# Tuning a nanobody against CbiX, step by step

An arginine stands out among the acidic and hydrophobic side chains on a largely helical face of CbiX, a cobalamin biosynthesis protein from Nitrospirales. This face is the target for a nanobody that we follow through successive mutations. Every structure and outcome here reflects a computational prediction of the interface, and none comes from a laboratory measurement.

Target sequence, possibly a single domain of the protein: MKALVMIAHGSRREEANAEFIALVGQVKTAVGSKCDFVEHCFLEIASPSLAEAIEHMIENGATYISIFPYFLNSGNHVLRDLPEIADRLTRQYPDCTITLLPYFGTFKGIAELISRHIPGNT

Starting nanobody: EVQLQASGGGLVQPGGSLRLSCAASGIVSDIQFRSWYRQAPGKQREVVATISKRGYTFYQDSVEGRFTISRDMAKNTVYLQMNSLKPEDTAVYFCNAFSFSGGPKDYWGQGTQVTVSS

Predicted starting complex, target first:
């Protein structure tokens, strides 16, 4: 079965984490049958961690997991660290295919999305 | 920081048992995985068993069913119970802890020798 885990940095502000969790719920609806599971996780501070989310999905039958980094731009350690973490997770869960997707800030269409939300009179 | 101290190695006959221990000290709350690795003469270091923060376990195929990783959360200690030992299990055994927080990082204990000799 196929799973998507979306990862954010994590915040001490619970409201920020709740906003991300709500977005993940919307993504779950939008991806439909493309994924059997869609879960959230955090790199630091908040729970679940990436490893905890992956283990939960494997326990429920996931054999293919895509990791989507929900970051608009790179921090020095986050983009370097996520590839290294993903490599370790692949070794840890050898019966599961784990793929790290490009981070959100590289997505085609972000500029157009921003443009649509600018008030008129340009 | 995390410091690891391994113990429990020794000499044992084929079919015998040993129990390795690895005590952790320092800030352990950020550790995601605790593992045992081994390195036989002339071979690369390889993972033998891992236990995650949630208690999820992984075993190398050659040891599954014979080795059991477990933990005592109060003592910050993981164990490797090694049963039905074979000469092929002869190696230096290392405990490891792995953390995501602050970037991916491995912490290593000193090796303990396990020798299985007929």
């Amino acid at each position: 079965m196929k799973a998507l885990v979306m990862i954010a940095h994590g915040s001490r502000r619970e409201e920020a984490n709740a906003e991300f969790i709500a977005l993940v719920g919307q993504v779950k609806t939008a991806v439909g049958s493309k994924c059997d599971f869609v879960e959230h996780c955090f790199l630091e501070i908040a729970s679940p961690s990436l490893a905890e989310a992956i283990e939960h999905m494997i326990e429920n039958g996931a054999t293919y997991i895509s990791i989507f980094p929900y970051f608009l731009n790179s921090g020095n350690h986050v983009l370097r660290d996520l590839p290294e973490i993903a490599d370790r997770l692949t070794r840890q869960y050898p019966d599961c295919t784990i793929t790290l997707l490009p981070y959100f800030g590289t997505f085609k269409g972000i500029a157009e999305l921003i443009s649509r939300h600018i008030p008129g009179n340009t | 920081e995390v410091q690891l101290q391994a113990s429990g190695g020794g000499l044992v006959q084929p079919g015998g048992s040993l129990r390795l221990s690895c005590a952790a000290s320092g800030i352990v709350s950020d550790i995601q995985f605790r593992s045992w690795y081994r390195q036989a003469p002339g071979k690369q270091r390889e993972v033998v068993a891992t236990i995650s923060k949630r208690g999820y376990t992984f075993y190398q195929d050659s040891v599954e069913g014979r080795f059991t990783i477990s933990r005592d959360m109060a003592k910050n200690t993981v164990y490797l119970q090694m049963n039905s030992l074979k000469p092929e299990d002869t190696a230096v055994y290392f405990c490891n802890a792995f953390s995501f927080s602050g970037g991916p990082k491995d912490y290593w204990g000193q090796g303990t020798q396990v020798t299985v000799s007929s």

In the starting model, CDR1 residue Q32 hydrogen bonds to target S49, while its neighbour F33 rests against target A51, L89, Q92 and Y93. CDR2 faces the target glutamates E52, E55 and E59. CDR3 lies along the target helix bearing D81, E84, I85 and the arginine, R88, which pairs with binder D106.

Each step mutates the parent sequence, meaning the best design so far, and is compared with it.

## Step 1: G103S

G103S leaves predicted affinity about where it was. This CDR3 glycine only grazes target D81, whereas serine hydrogen bonds to it. Other contacts shift: binder G102 trades a hydrogen bond with target E44 for one with L43, and binder Q32 releases target S49. The gains and losses may cancel, and the parent sequence stays.

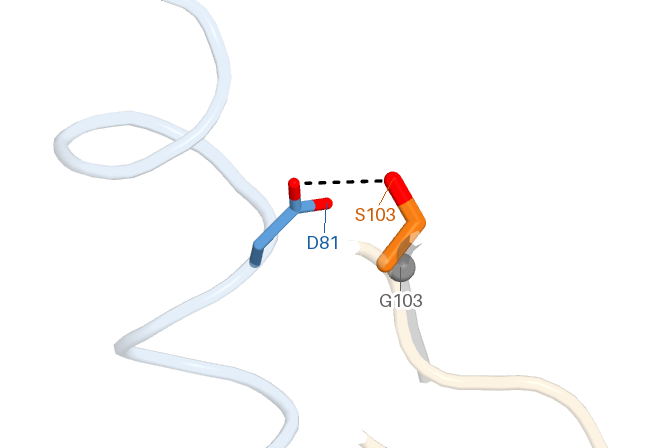
G103S beside target D81, with the old side chain in gray, the new one in orange and the target in blue. These views use one predicted model apiece and draw its polar contacts as dashes; only those that persist from model to model count as bonds in the text.

## Step 2: F33A

F33A comes out far behind in the prediction. The CDR1 ring lies against target A51, L89, Q92 and Y93, and with alanine in its place the nanobody cannot be positioned reliably. A methyl group probably leaves too much of this largely hydrophobic patch uncovered. F33 is retained.

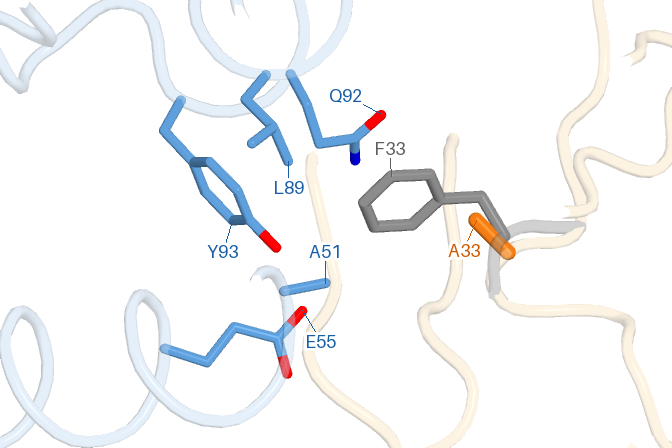
F33A laid onto the earlier design's pose, with target A51, E55, L89, Q92 and Y93.

## Step 3: F58H

With F58H, the design ranks about level with the parent sequence. Phenylalanine and histidine both lean on target P94 from this CDR2 position, which suggests that a smaller, more polar ring serves equally well. The mutation is not carried forward.

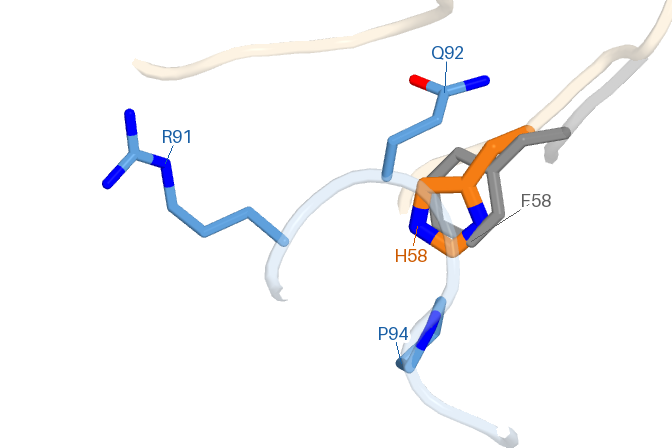
F58H near target R91, Q92 and P94.

## Step 4: F33V

Predicted affinity falls sharply with F33V. The phenylalanine's contacts around target L89 and Y93 again give way to an uncertain placement of the binder. Valine is hydrophobic but short and branched, so the patch seems to need the reach or flat face of a ring as well. The parent sequence is unchanged.

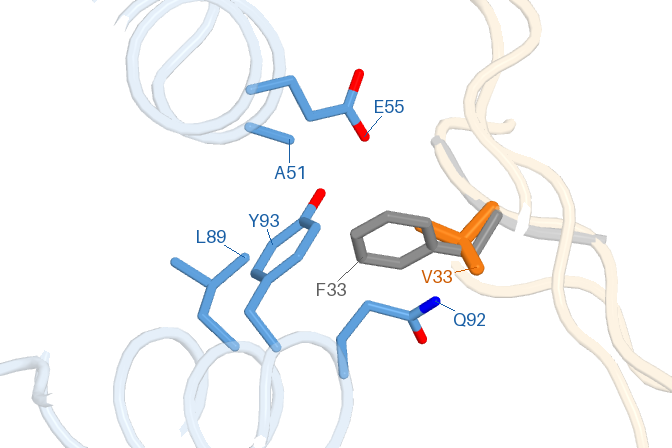
F33V superimposed on the earlier design's pose, among target A51, E55, L89, Q92 and Y93.

## Step 5: F100I

F100I weakens the modelled interaction. In CDR3, phenylalanine spans target A51 and I85, while isoleucine holds only I85. Binder R54 also loses its hydrogen bond to the backbone of target E52. A side chain that branches close to the backbone may be poorly shaped to bridge the two helices, and F100 stays.

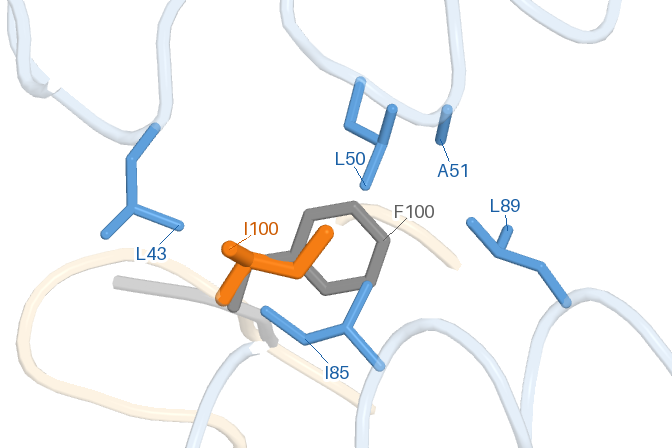
F100I with target L43, L50, A51, I85 and L89.

## Step 6: R54H+F98Y

R54H+F98Y ranks far worse. In the parent sequence, R54 of CDR2 forms a salt bridge with target E59 and both touches and hydrogen bonds to E52, while F98 of CDR3 lies against target R88. The double mutant has no dependable modelled arrangement, and this step alone cannot divide the blame. Both mutations are dropped.

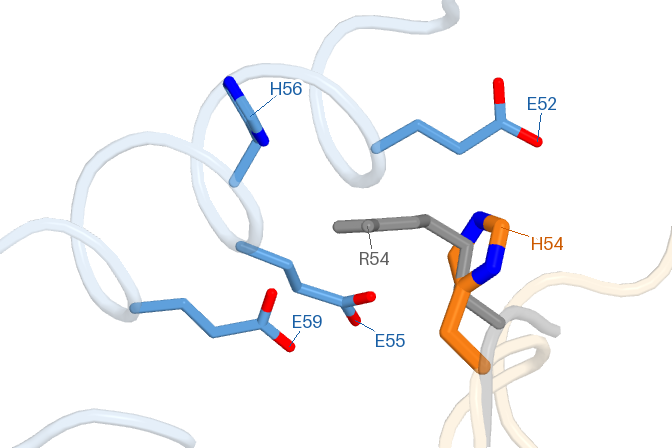
The R54H mutation of this pair, with target E52, E55, H56 and E59.

## Step 7: R54H

R54H alone also comes out far behind in the prediction. Replacing the arginine that engages target E52 and E59 is enough to leave the binder's position unresolved. Histidine is shorter and mostly uncharged, so it probably cannot serve this acidic patch. R54H could therefore account for step 6, although the effect of F98Y remains unknown. The arginine stays.

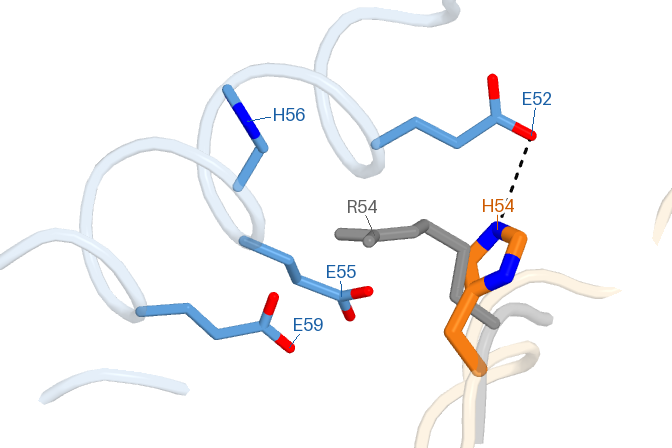
R54H facing target E52, E55, H56 and E59.

## Step 8: Y56R+F98L

Predicted affinity rises with Y56R+F98L. The CDR2 tyrosine rests on target E55, E59 and Y93, whereas the arginine only brushes these residues and I58. In CDR3, leucine preserves the contact with target R88. Elsewhere, binder Q32 moves its hydrogen bond from target S49 to E55, and binder K53 settles against target E52.

Extra positive charge near the glutamates may help even without a steady salt bridge, but neither mutation is tested alone, so the credit belongs to the pair. Both enter the parent sequence.

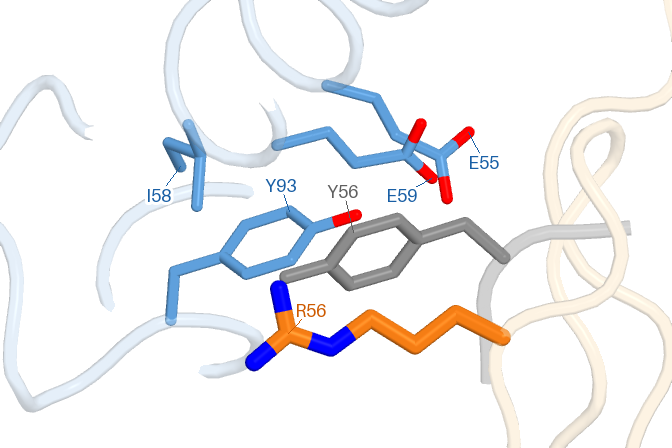
Y56R beside target E55, I58, E59 and Y93.

## Step 9: P104A

The modelled interaction gets stronger with P104A. Proline at this CDR3 position sits against target E84, I85 and R88. Alanine keeps the contact with E84 and adds a backbone hydrogen bond to it, while binder R54 gains a salt bridge with target E55.

Proline lacks an amide hydrogen and restricts the backbone, so replacing it plausibly frees a donor and lets the loop settle. P104A is carried forward.

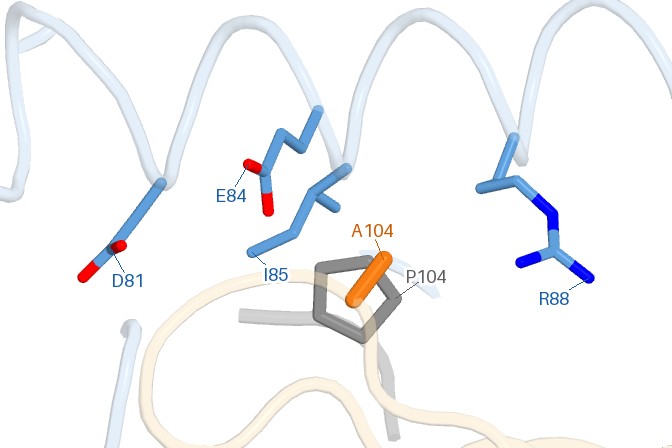
P104A alongside target D81, E84, I85 and R88.

## Step 10: D30L+F100L

D30L+F100L makes little difference to predicted affinity. Position 30 in CDR1 has no lasting contact with the target as either residue. Leucine at binder position 100 covers target A51, I85, R88 and L89, just as phenylalanine does in the current parent sequence, which may explain the tie. Neither mutation is adopted.

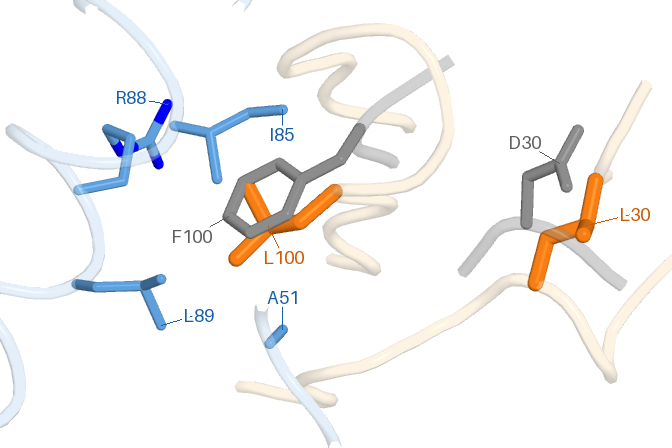
D30L+F100L, with target A51, I85, R88 and L89.

## Step 11: F100L

On its own, F100L again ranks about the same. Leucine retains the contacts with target A51, I85, R88 and L89, so an aromatic ring appears unnecessary here. Isoleucine loses A51 in step 5, which points to shape as the difference, though that comparison uses an earlier parent sequence. F100 remains in place.

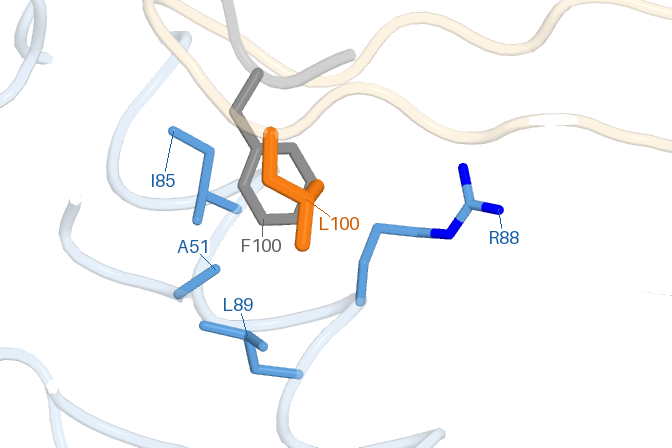
F100L against target A51, I85, R88 and L89.

## Step 12: L98V

Predicted affinity holds steady with L98V. The smaller valine still reaches target R88 from CDR3, and binder A104 picks up a contact with the same arginine. Position 98 seems tolerant of hydrophobic side chains of different sizes. The parent sequence keeps leucine.

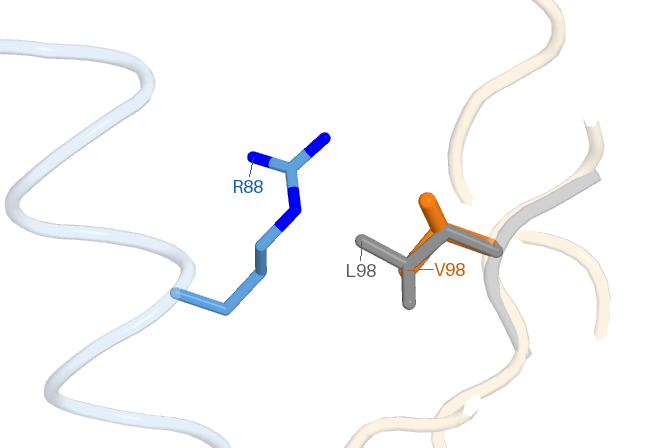
L98V next to target R88.

## Step 13: F33N

F33N makes the modelled interaction much weaker. Asparagine hydrogen bonds to target E55 but gives up the ring's packing against L89, Q92 and Y93. Binder S35 and Y37 find new hydrogen bonds, while CDR2 loses contacts with target E52 and E55.

As with alanine and valine, the likely cost is the missing bulky ring, and the added polar contacts do not make up for it. F33 is kept.

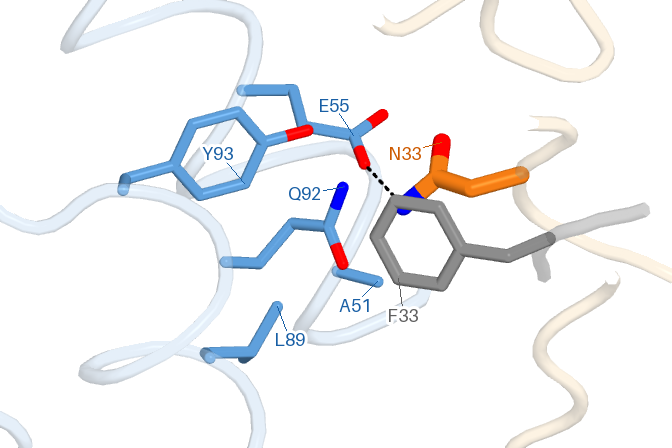
F33N among target A51, E55, L89, Q92 and Y93.

## Step 14: Q32D

Q32D comes out ahead in the prediction. Glutamine and aspartate both hydrogen bond to target S49 and touch A51, so the direct contacts do not explain the gain.

The shorter side chain may let the loops seat differently. Binder F33 regains target A51, binder K53 forms a salt bridge with target E52, and binder G102 makes a backbone hydrogen bond with target L43. Meanwhile, CDR3 loses backbone hydrogen bonds to target D81 and E84. Q32D joins the parent sequence.

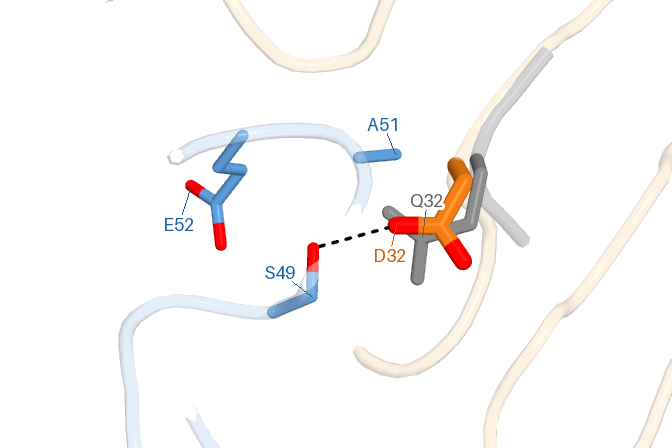
Q32D with target S49, A51 and E52.

## Step 15: G103S

G103S, tried on the updated parent sequence, once more finishes about level in the prediction. Glycine skims target L43, D81 and I85, while serine rests against D81, this time without a hydrogen bond. There appears to be room for a small side chain but little to gain, so glycine stays.

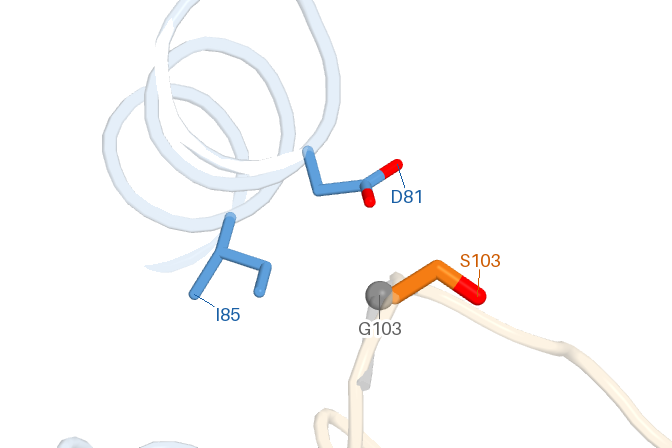
G103S near target D81 and I85.

## Step 16: R54S+G103F

Predicted affinity falls steeply with R54S+G103F. Binder R54 lies along target E52, E55 and H56, hydrogen bonds to H56 and forms salt bridges with E55 and E59. Serine offers only a hydrogen bond to E55. The new CDR3 phenylalanine presses on target D81, and binder F33 loses target A51.

Losing the arginine is a likely cause, given step 7, but a bulky ring beside an aspartate may also contribute. The pair is discarded.

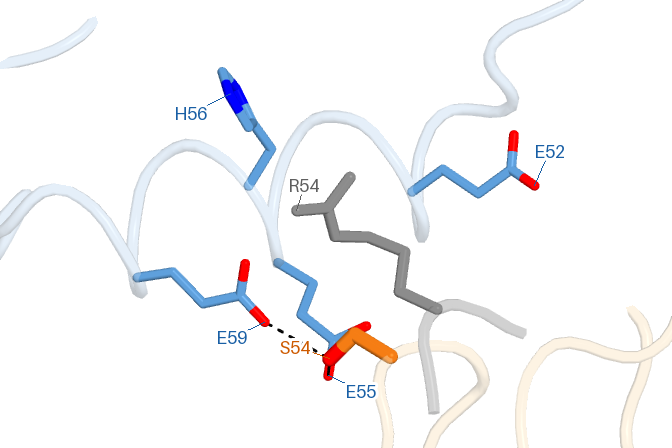
R54S facing target E52, E55, H56 and E59.

## Step 17: K105R

K105R leaves the ranking essentially unchanged. Neither lysine nor arginine makes a persistent target contact from this CDR3 position, and the charge is conserved, so the interface probably senses little difference. The lysine is retained.

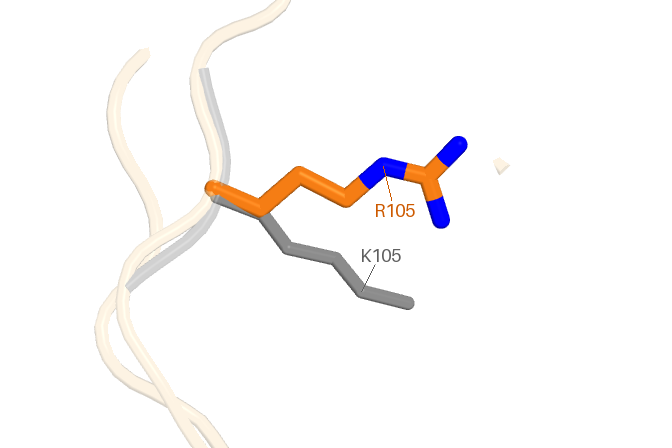
K105R, with no target residue close enough to be drawn.

## The final design

The best design carries Q32D+Y56R+F98L+P104A. It ranks far better than the starting nanobody, and its interface is predicted with confidence.

Final sequence: EVQLQASGGGLVQPGGSLRLSCAASGIVSDIDFRSWYRQAPGKQREVVATISKRGRTFYQDSVEGRFTISRDMAKNTVYLQMNSLKPEDTAVYFCNALSFSGGAKDYWGQGTQVTVSS

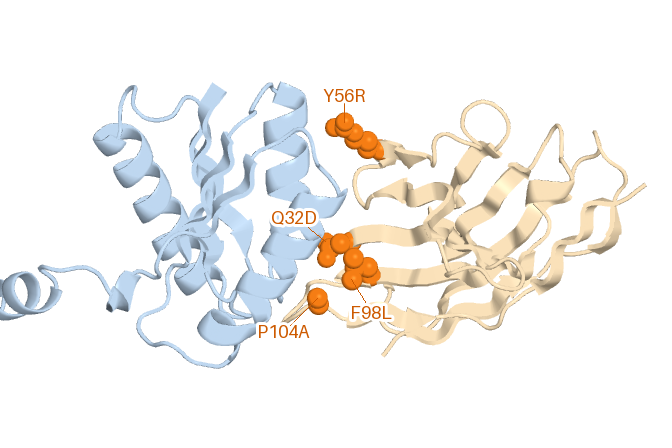
The whole final complex, with the target in pale blue, the binder in pale orange and the side chains that differ from the start as orange spheres.

## What this target wants from a binder

The predictions favor a hydrophobic centre built on binder positions 33 and 100. At 33, phenylalanine covers target A51, L89, Q92 and Y93. At 100, either phenylalanine or leucine spans target A51, I85, R88 and L89.

Beside this centre, they favor long, positively charged CDR2 side chains facing target E52, E55 and E59. Binder R54 has the clearest support, accompanied by K53 and a hydrogen bond from S52. Binder R56 is favored as part of a pair with L98. Target R88 is met by binder D106 and by a hydrophobic residue at 98, where leucine and valine fare alike. Aspartate is preferred to glutamine at binder position 32, and alanine to proline at 104.

The changes to avoid, according to the predictions, are small or polar replacements for binder F33, isoleucine at 100 and shorter, uncharged replacements for R54. An extra hydrogen bond does not by itself raise predicted affinity, especially when it comes at the expense of the central packing.